Student: The target is a glyoxalase from Micromonospora.

Target sequence: MSRSTTPITWFEIGTDRPEEAEKFYGELFGWTFEEQGSANGGSYRVTGAGGDTGIGGAIRGTDGTSPTYTVFYAEVADVAETCRRAEAAGGRVLVPARTTPSGLTSAHLLDSTGNRLGIFTPPPQQS

Starting minibinder: SEEEEAALLKDALRALYRAAIHVMRKRNPDSFTERSIDELIDAELAAAYGATPEEVEEIREELKEEFRASQ

A model of the two together, with the target as the first chain:
Amino acid sequence: MSRSTTPITWFEIGTDRPEEAEKFYGELFGWTFEEQGSANGGSYRVTGAGGDTGIGGAIRGTDGTSPTYTVFYAEVADVAETCRRAEAAGGRVLVPARTTPSGLTSAHLLDSTGNRLGIFTPPPQQS
Amino acid sequence: SEEEEAALLKDALRALYRAAIHVMRKRNPDSFTERSIDELIDAELAAAYGATPEEVEEIREELKEEFRASQ
């Protein structure tokens, strides 16, 4: 009997010192980064996290008005059901479940202690 | 605060798209194209995260440039 899985597939590290963070993770873990556009007054530096695990992420430069953070994005089988379960468990839905024309379904949550996370189901793909 | 929360949600939209693109490319790399990015981006979803139409177009071009650079 198979069970549904909820892999983390993406993470984001928010900091007002992104150059310093890139150096930290690069030296500590050997991560390499590609800088993306700098729209919205911040930097966005993308990494495959050194590997073939299927997890990627980014360091996002912030303006310093918010605390630093690390958040993750999990792929779920049913976003709407996950939202209902999150609320029952003491969390909160910040962005309600929405399915777009592409089939991407997503929501954004607070866990019961106030940490942000994202959930999504990617569009179906042809093979 | 609600203002801080709203600002963070606008930034979360970029991360959401990158998370989805990461999964789509890992599973079917040969089928993912720049058109896939156009199809993924949705104005109503972006508005739910508080993004303006101008911000959506900036995000679209950033994602496309990232995709081109990774070819």

Tutor: All structures and outcomes here come from computational prediction, not measurement.

Student: What happens with valine in place of Ala20 and methionine in place of Ala48 in the binder?

Tutor: The modelled interaction gets stronger, and this becomes the parent sequence. Val20, in helix 1, keeps the target's Phe120 and adds Leu104. In helix 3, Ala48 only grazed the target's Val95 and Arg98, while Met48 lies against both and Pro96. Either larger nonpolar side chain may be filling spare room.

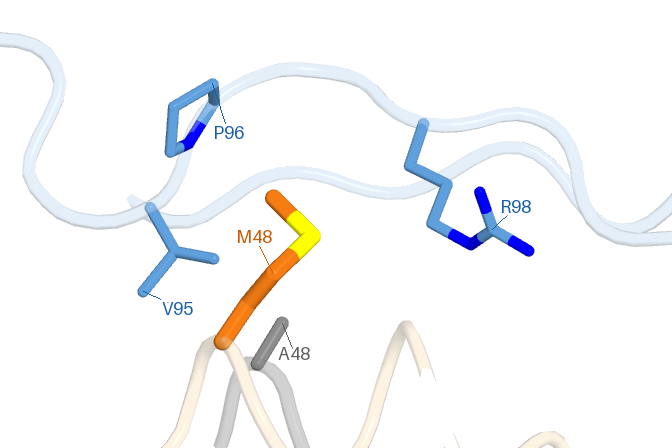
Methionine in place of Ala48 near the target's Val95, Pro96 and Arg98, with the old side chain gray, the new orange and target residues blue. The close-ups each come from a single predicted structure, whose polar contacts are dashed; some don't hold up in repeat predictions, and the text doesn't count them.

Student: Aspartate in place of Glu39 and glutamate in place of Leu45?

Tutor: The pair is predicted to be harmless, but brings no gain, so the parent stays. Either acid at 39 only brushes the target's Ser102. In helix 3, Glu45 keeps the target's Thr100 and trades leucine's contact with Arg98 for a hydrogen bond to Ser106, perhaps an even exchange.

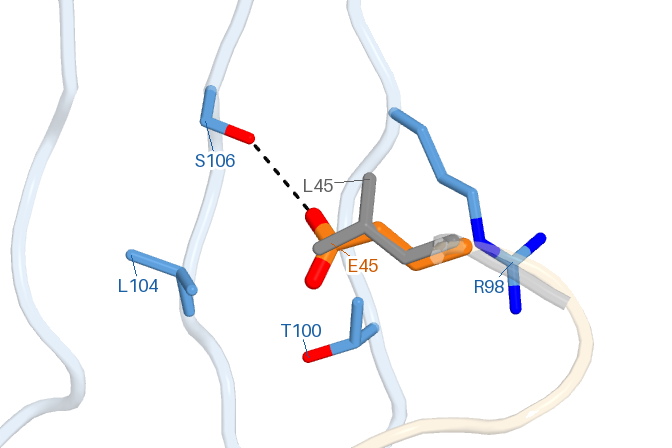
Glutamate in place of Leu45, with the target's Arg98, Thr100, Leu104 and Ser106.

Student: Lysine in place of Glu5 and valine in place of Met24, both in helix 1?

Tutor: That ranks worse. Position 5 has no consistent contact either way. Met24 rests on the target's Pro123, which the shorter valine hardly reaches, and binder Leu40 loses the target's Leu104. Lost reach is the likelier cause.

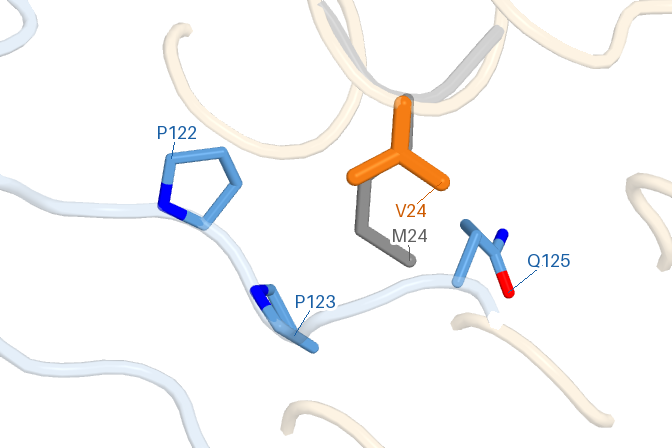
Valine in place of Met24, with the target's Pro122, Pro123 and Gln125.

Student: Serine in place of Ala15?

Tutor: It is a far poorer predicted binder, with no reliable placement on the target. Ala15, in helix 1, sits against the target's Tyr73. Burying a hydroxyl there may be costly, and serine also favors helices less.

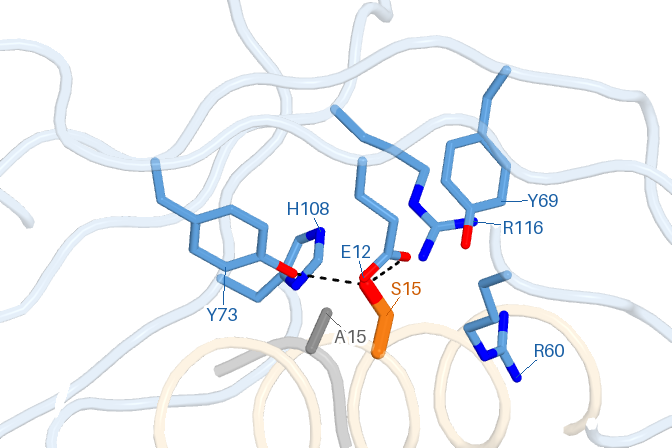
Serine in place of Ala15, with target residues including Glu12, Tyr69 and Tyr73.

Student: Isoleucine in place of Leu8 and methionine in place of Glu66?

Tutor: The modelled interaction gets much weaker. Leu8, in helix 1, lies against the target's Tyr69 and Arg116, whereas Ile8 just skims Pro67. In helix 4, Met66 loosens glutamate's contact with the target's Gln36. The binder shifts, and its Ala12 and Ala15 lose the target's Tyr73. Isoleucine's branching near the backbone may fit badly, but neither mutation is isolated.

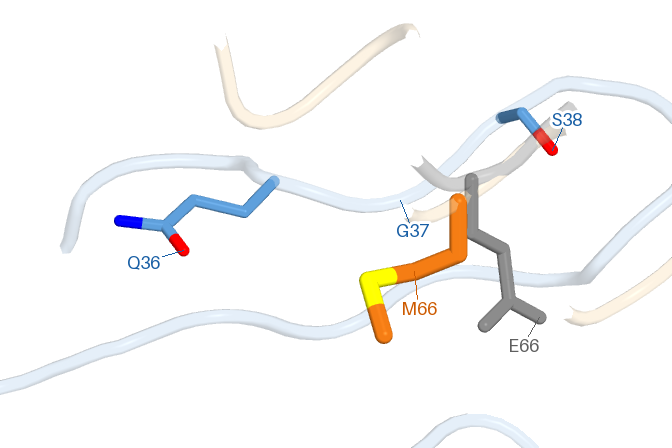
Methionine in place of Glu66 near the target's Gln36, Gly37 and Ser38, with the old binder superimposed on the new pose.

Student: Alanine in place of Asp11 and lysine in place of Asp30?

Tutor: Together they are predicted to be helpful, and both enter the parent sequence. Ala11 gives up a salt bridge to the target's Arg60 but still touches it, and binder Glu4 gains the target's Pro67. Loop position 30 has no stable contact before or after. The contacts don't clearly explain the gain, though alanine may steady helix 1.

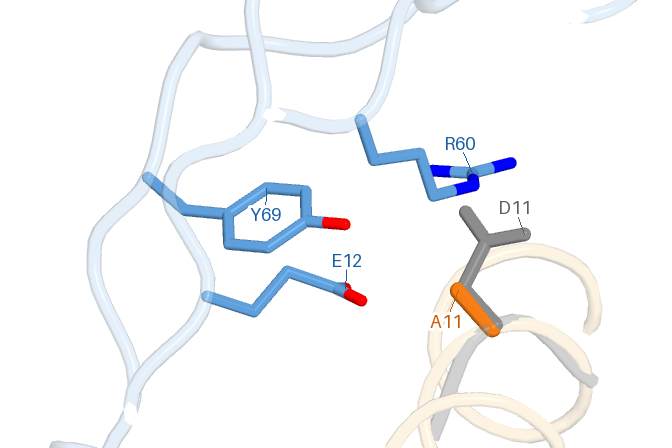
Alanine in place of Asp11, with the target's Glu12, Arg60 and Tyr69.

Student: Leucine in place of Arg18?

Tutor: This ranks far worse, and the model cannot place the binder with confidence. Arg18 stretches from helix 1 across the target's Trp10 and Tyr44. Aromatic rings suit arginine's flat, positive tip, which leucine lacks.

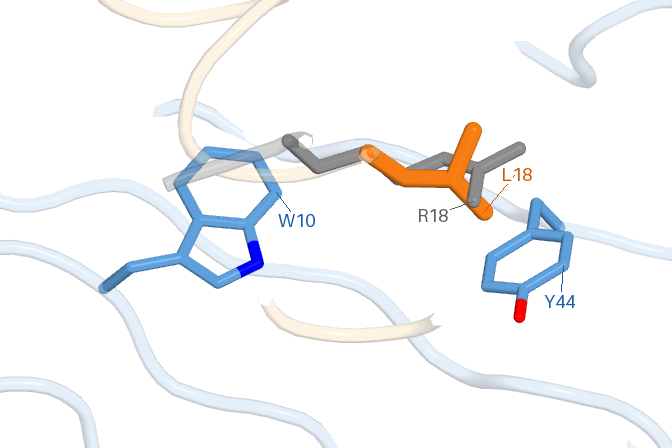
Leucine in place of Arg18, overlaid on the parent's pose beside the target's Trp10 and Tyr44.

Student: Tyrosine in place of Met48?

Tutor: The modelled interaction gets weaker. Tyrosine meets the same target residues, Val95, Pro96 and Arg98, but binder Leu8 loses the target's Arg116. A rigid ring may settle less easily here than flexible methionine.

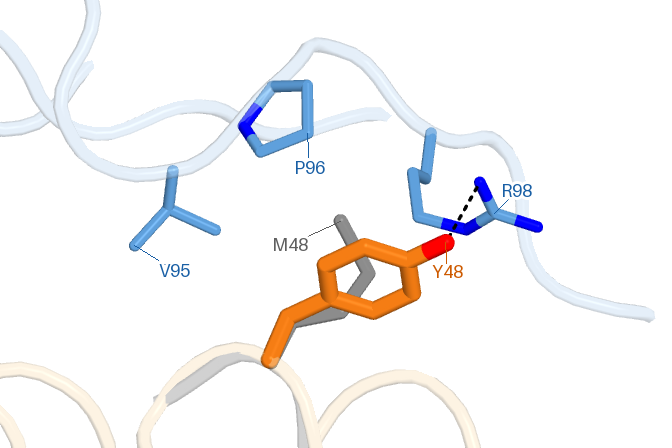
Tyrosine in place of Met48, with the target's Val95, Pro96 and Arg98.

Student: Phenylalanine in place of Leu8 and leucine in place of Tyr49?

Tutor: That makes a poorer predicted binder. Phe8 keeps the target's Arg116 and exchanges Tyr69 for Val71, Leu94 and His108. In helix 3, Leu49 keeps the target's Val95 but loses tyrosine's contact with His108. The new contacts apparently don't repay those lost, and either mutation could be responsible.

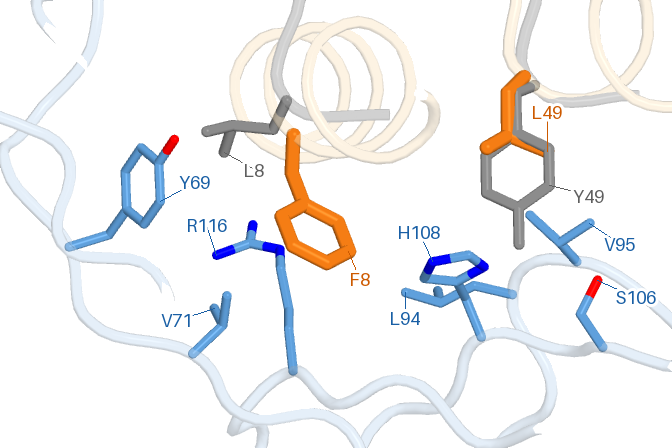
Phenylalanine in place of Leu8 and leucine in place of Tyr49, with target residues including Tyr69, Val95, His108 and Arg116.

Student: Threonine in place of Asn28?

Tutor: It is predicted to be very harmful, leaving the binding position uncertain. Asn28, in the loop after helix 1, only brushes the target's tail from Gln125 to Ser127, so contacts don't explain this. The loop may need a backbone shape that branched threonine resists.

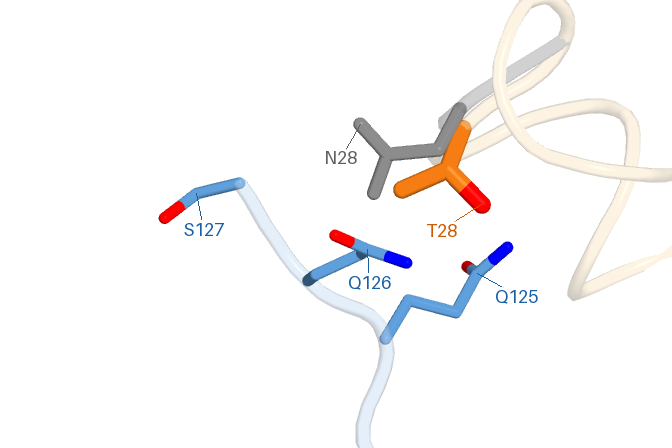
Threonine in place of Asn28, overlaid on the parent's pose near the target's Gln125, Gln126 and Ser127.

Student: Serine in place of Asn28 and glutamine in place of Leu45?

Tutor: The ranking is about unchanged, so the parent stays. Small, unbranched Ser28 rests against the target's Gln125. Gln45 behaves like the earlier glutamate, keeping the target's Thr100, losing Arg98 and hydrogen bonding to Ser106. That site seems to accept polar side chains.

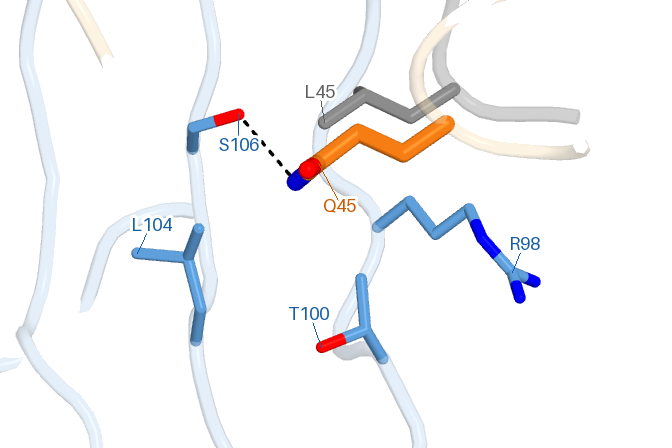
Glutamine in place of Leu45, with the target's Arg98, Thr100, Leu104 and Ser106.

Student: Glutamate in place of Arg18 and tyrosine in place of Asn28?

Tutor: This ranks far worse, with no dependable complex. Glutamate reverses the charge facing the target's Trp10 and Tyr44, while tyrosine adds bulk to the loop by its tail. Both positions have already proved sensitive, so either could account for it.

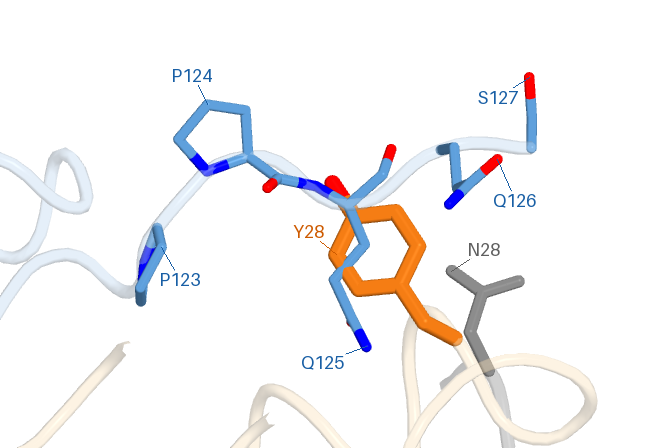
Tyrosine in place of Asn28, overlaid on the parent's pose near the target's Pro123 through Ser127.

Student: Tyrosine in place of Asp42 and valine in place of Glu66?

Tutor: The result is a much poorer predicted binder, whose placement is unclear. Asp42, in the loop before helix 3, touches the target's Thr100 and forms a salt bridge with Arg98, which tyrosine cannot make. Valine shortens the side chain that met the target's Gln36. Their effects can't be separated.

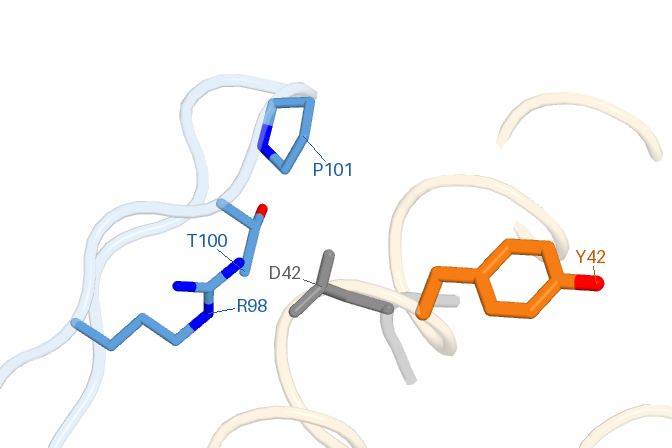
Tyrosine in place of Asp42, overlaid on the parent's pose with the target's Arg98, Thr100 and Pro101.

Student: Alanine in place of Glu4 and glutamine in place of Ala12, both in helix 1?

Tutor: They are predicted to be very harmful, and no trustworthy arrangement emerges. Glu4 touches the target's Pro67 in the parent. Ala12 sits against the target's His108, its backbone hydrogen bonded to Tyr73. A polar amide may be unwelcome there, though the other mutation could contribute.

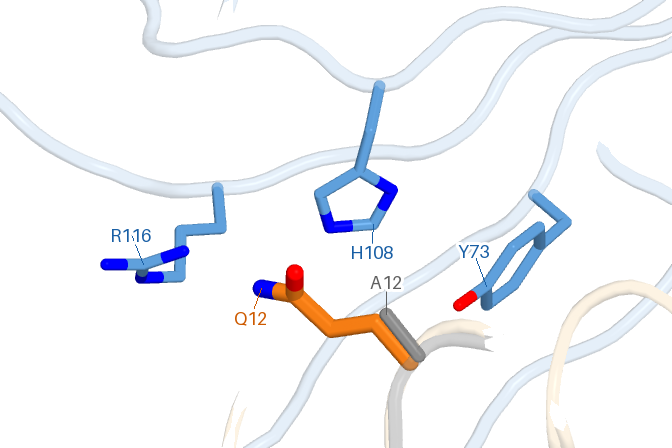
Glutamine in place of Ala12, overlaid on the parent's pose with the target's Tyr73, His108 and Arg116.

Student: Tryptophan in place of Leu16 and histidine in place of Tyr49?

Tutor: The design ranks far worse and has no convincing fit. Leu16, in helix 1, nestles among the target's Tyr73, Ser106 and Phe120, where tryptophan may be too large. Histidine also offers less surface than tyrosine to the target's Val95 and His108.

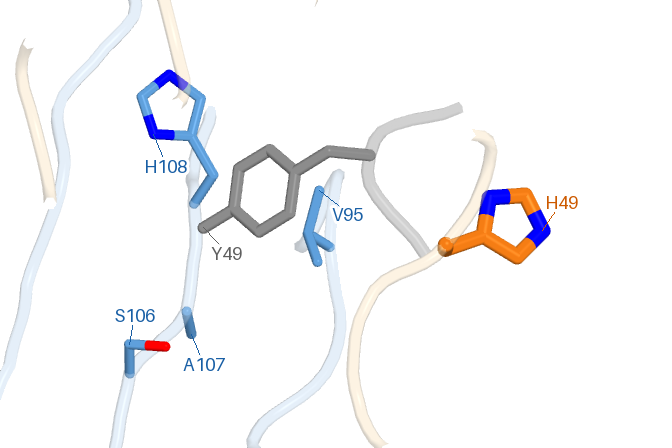
Histidine in place of Tyr49, overlaid on the parent's pose with the target's Val95, Ser106, Ala107 and His108.

Student: Alanine in place of Arg27 and arginine in place of Leu40?

Tutor: Predicted binding gets much weaker, and the docking becomes uncertain. Alanine removes helix 1's salt bridge to the target's Glu75. Arginine brings charge to helix 2 where leucine covered the target's nonpolar Leu104 and Pro123. Either could be costly.

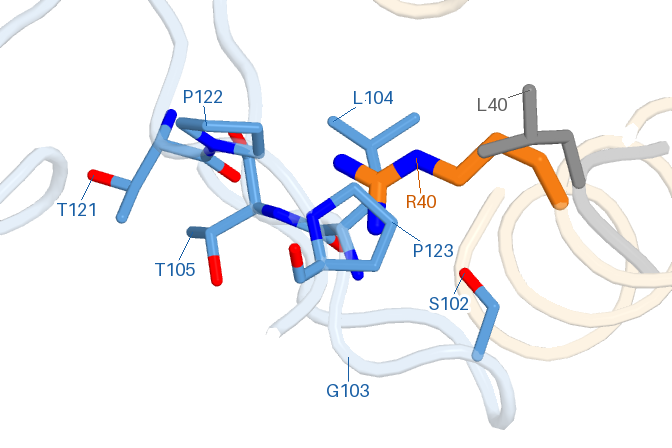
Arginine in place of Leu40, overlaid on the parent's pose with target residues including Leu104 and Pro123.

Student: Leucine in place of Ala12?

Tutor: It is a better predicted binder and becomes the parent sequence. Leu12 retains the contact with the target's His108 and the backbone hydrogen bond to Tyr73, and also reaches Val71. It probably fills a hydrophobic space, which suggests that size alone was not the trouble with glutamine.

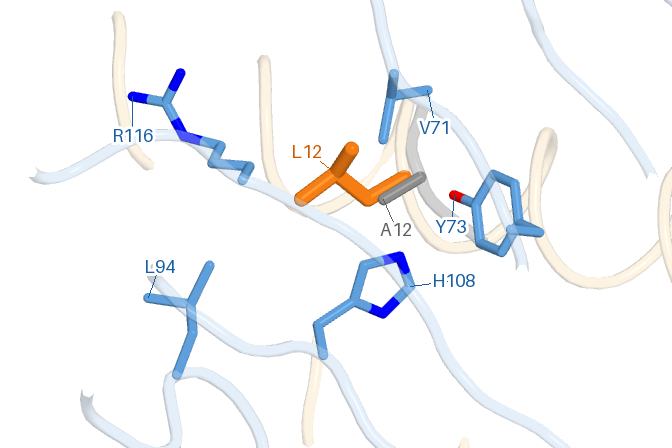
Leucine in place of Ala12, with the target's Val71, Tyr73, Leu94, His108 and Arg116.

Student: Glutamine in place of Arg14 and lysine in place of Leu40?

Tutor: That ranks far worse. Gln14 removes a positive charge from helix 1 near the target's Arg60, which should ease repulsion. But Lys40 loses the target's Leu104, keeping only Pro123. Charge at 40 is again a suspect, though never tried alone.

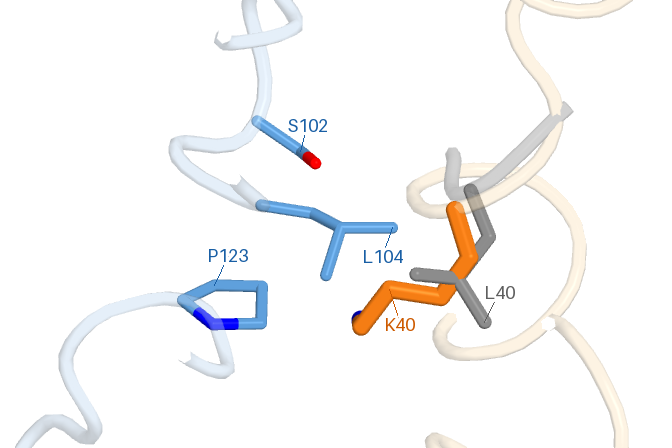
Lysine in place of Leu40, with the target's Ser102, Leu104 and Pro123.

Student: Tyrosine in place of Ala11 and threonine in place of Glu62?

Tutor: The modelled interaction gets much weaker. Ala11 now sits against the target's Tyr69, and Glu62, in helix 4, hydrogen bonds to its Asn40. Neither replacement holds a contact. The binder shifts, and its Arg18 loses the target's Trp10 and a hydrogen bond to Tyr44. Crowding at 11 or the shorter reach at 62 may be responsible.

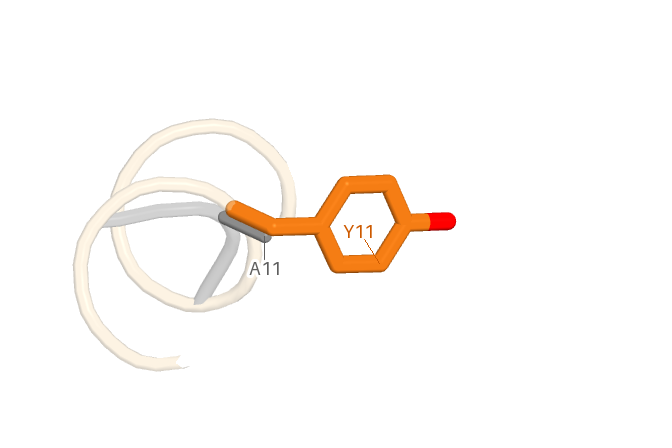
Tyrosine in place of Ala11, with the old binder superimposed on the new pose and no target residue close enough to draw.

Student: Which design comes out best overall?

Tutor: The one carrying Ala11, Leu12, Val20, Lys30 and Met48. It ranks far better than the start, with a confidently predicted interface.

Final sequence: SEEEEAALLKALLRALYRAVIHVMRKRNPKSFTERSIDELIDAELAAMYGATPEEVEEIREELKEEFRASQ

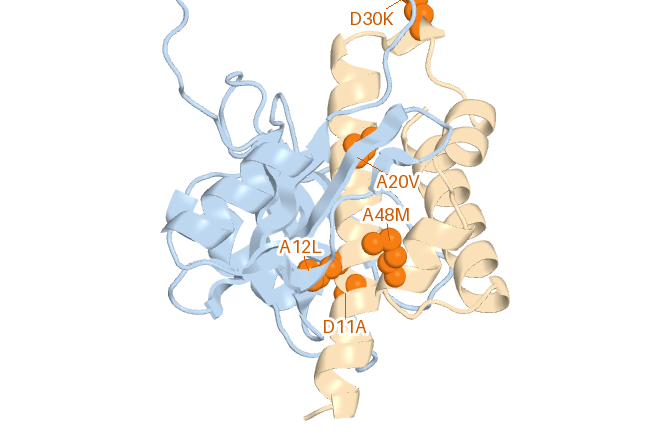
The whole final complex, with the target pale blue, the binder pale orange and side chains differing from the start as orange spheres.

Student: So what does this target want from a binder?

Tutor: The predictions favor a largely nonpolar helix 1 face over the target's Val71, Tyr73, His108 and Phe120, with leucine at binder position 12 and alanine at 15. They favor Arg18 against the target's Trp10 and Tyr44, where in the final model it also forms a salt bridge with Glu12. At binder position 48, methionine is preferred to tyrosine over the target's Val95 and Pro96.

Paired mutations give less certain support for the binder's Leu8, Ala11, Leu16, Val20, Met24, Leu40 and Tyr49, and for its salt bridges from Arg27 to the target's Glu75 and Asp42 to the target's Arg98. Binder position 45 appears to tolerate polar side chains.

The predictions argue against serine at 15, leucine at 18 and threonine at 28, and more tentatively against large rings at 11 or 16, glutamine at 12 and positive charge at 40.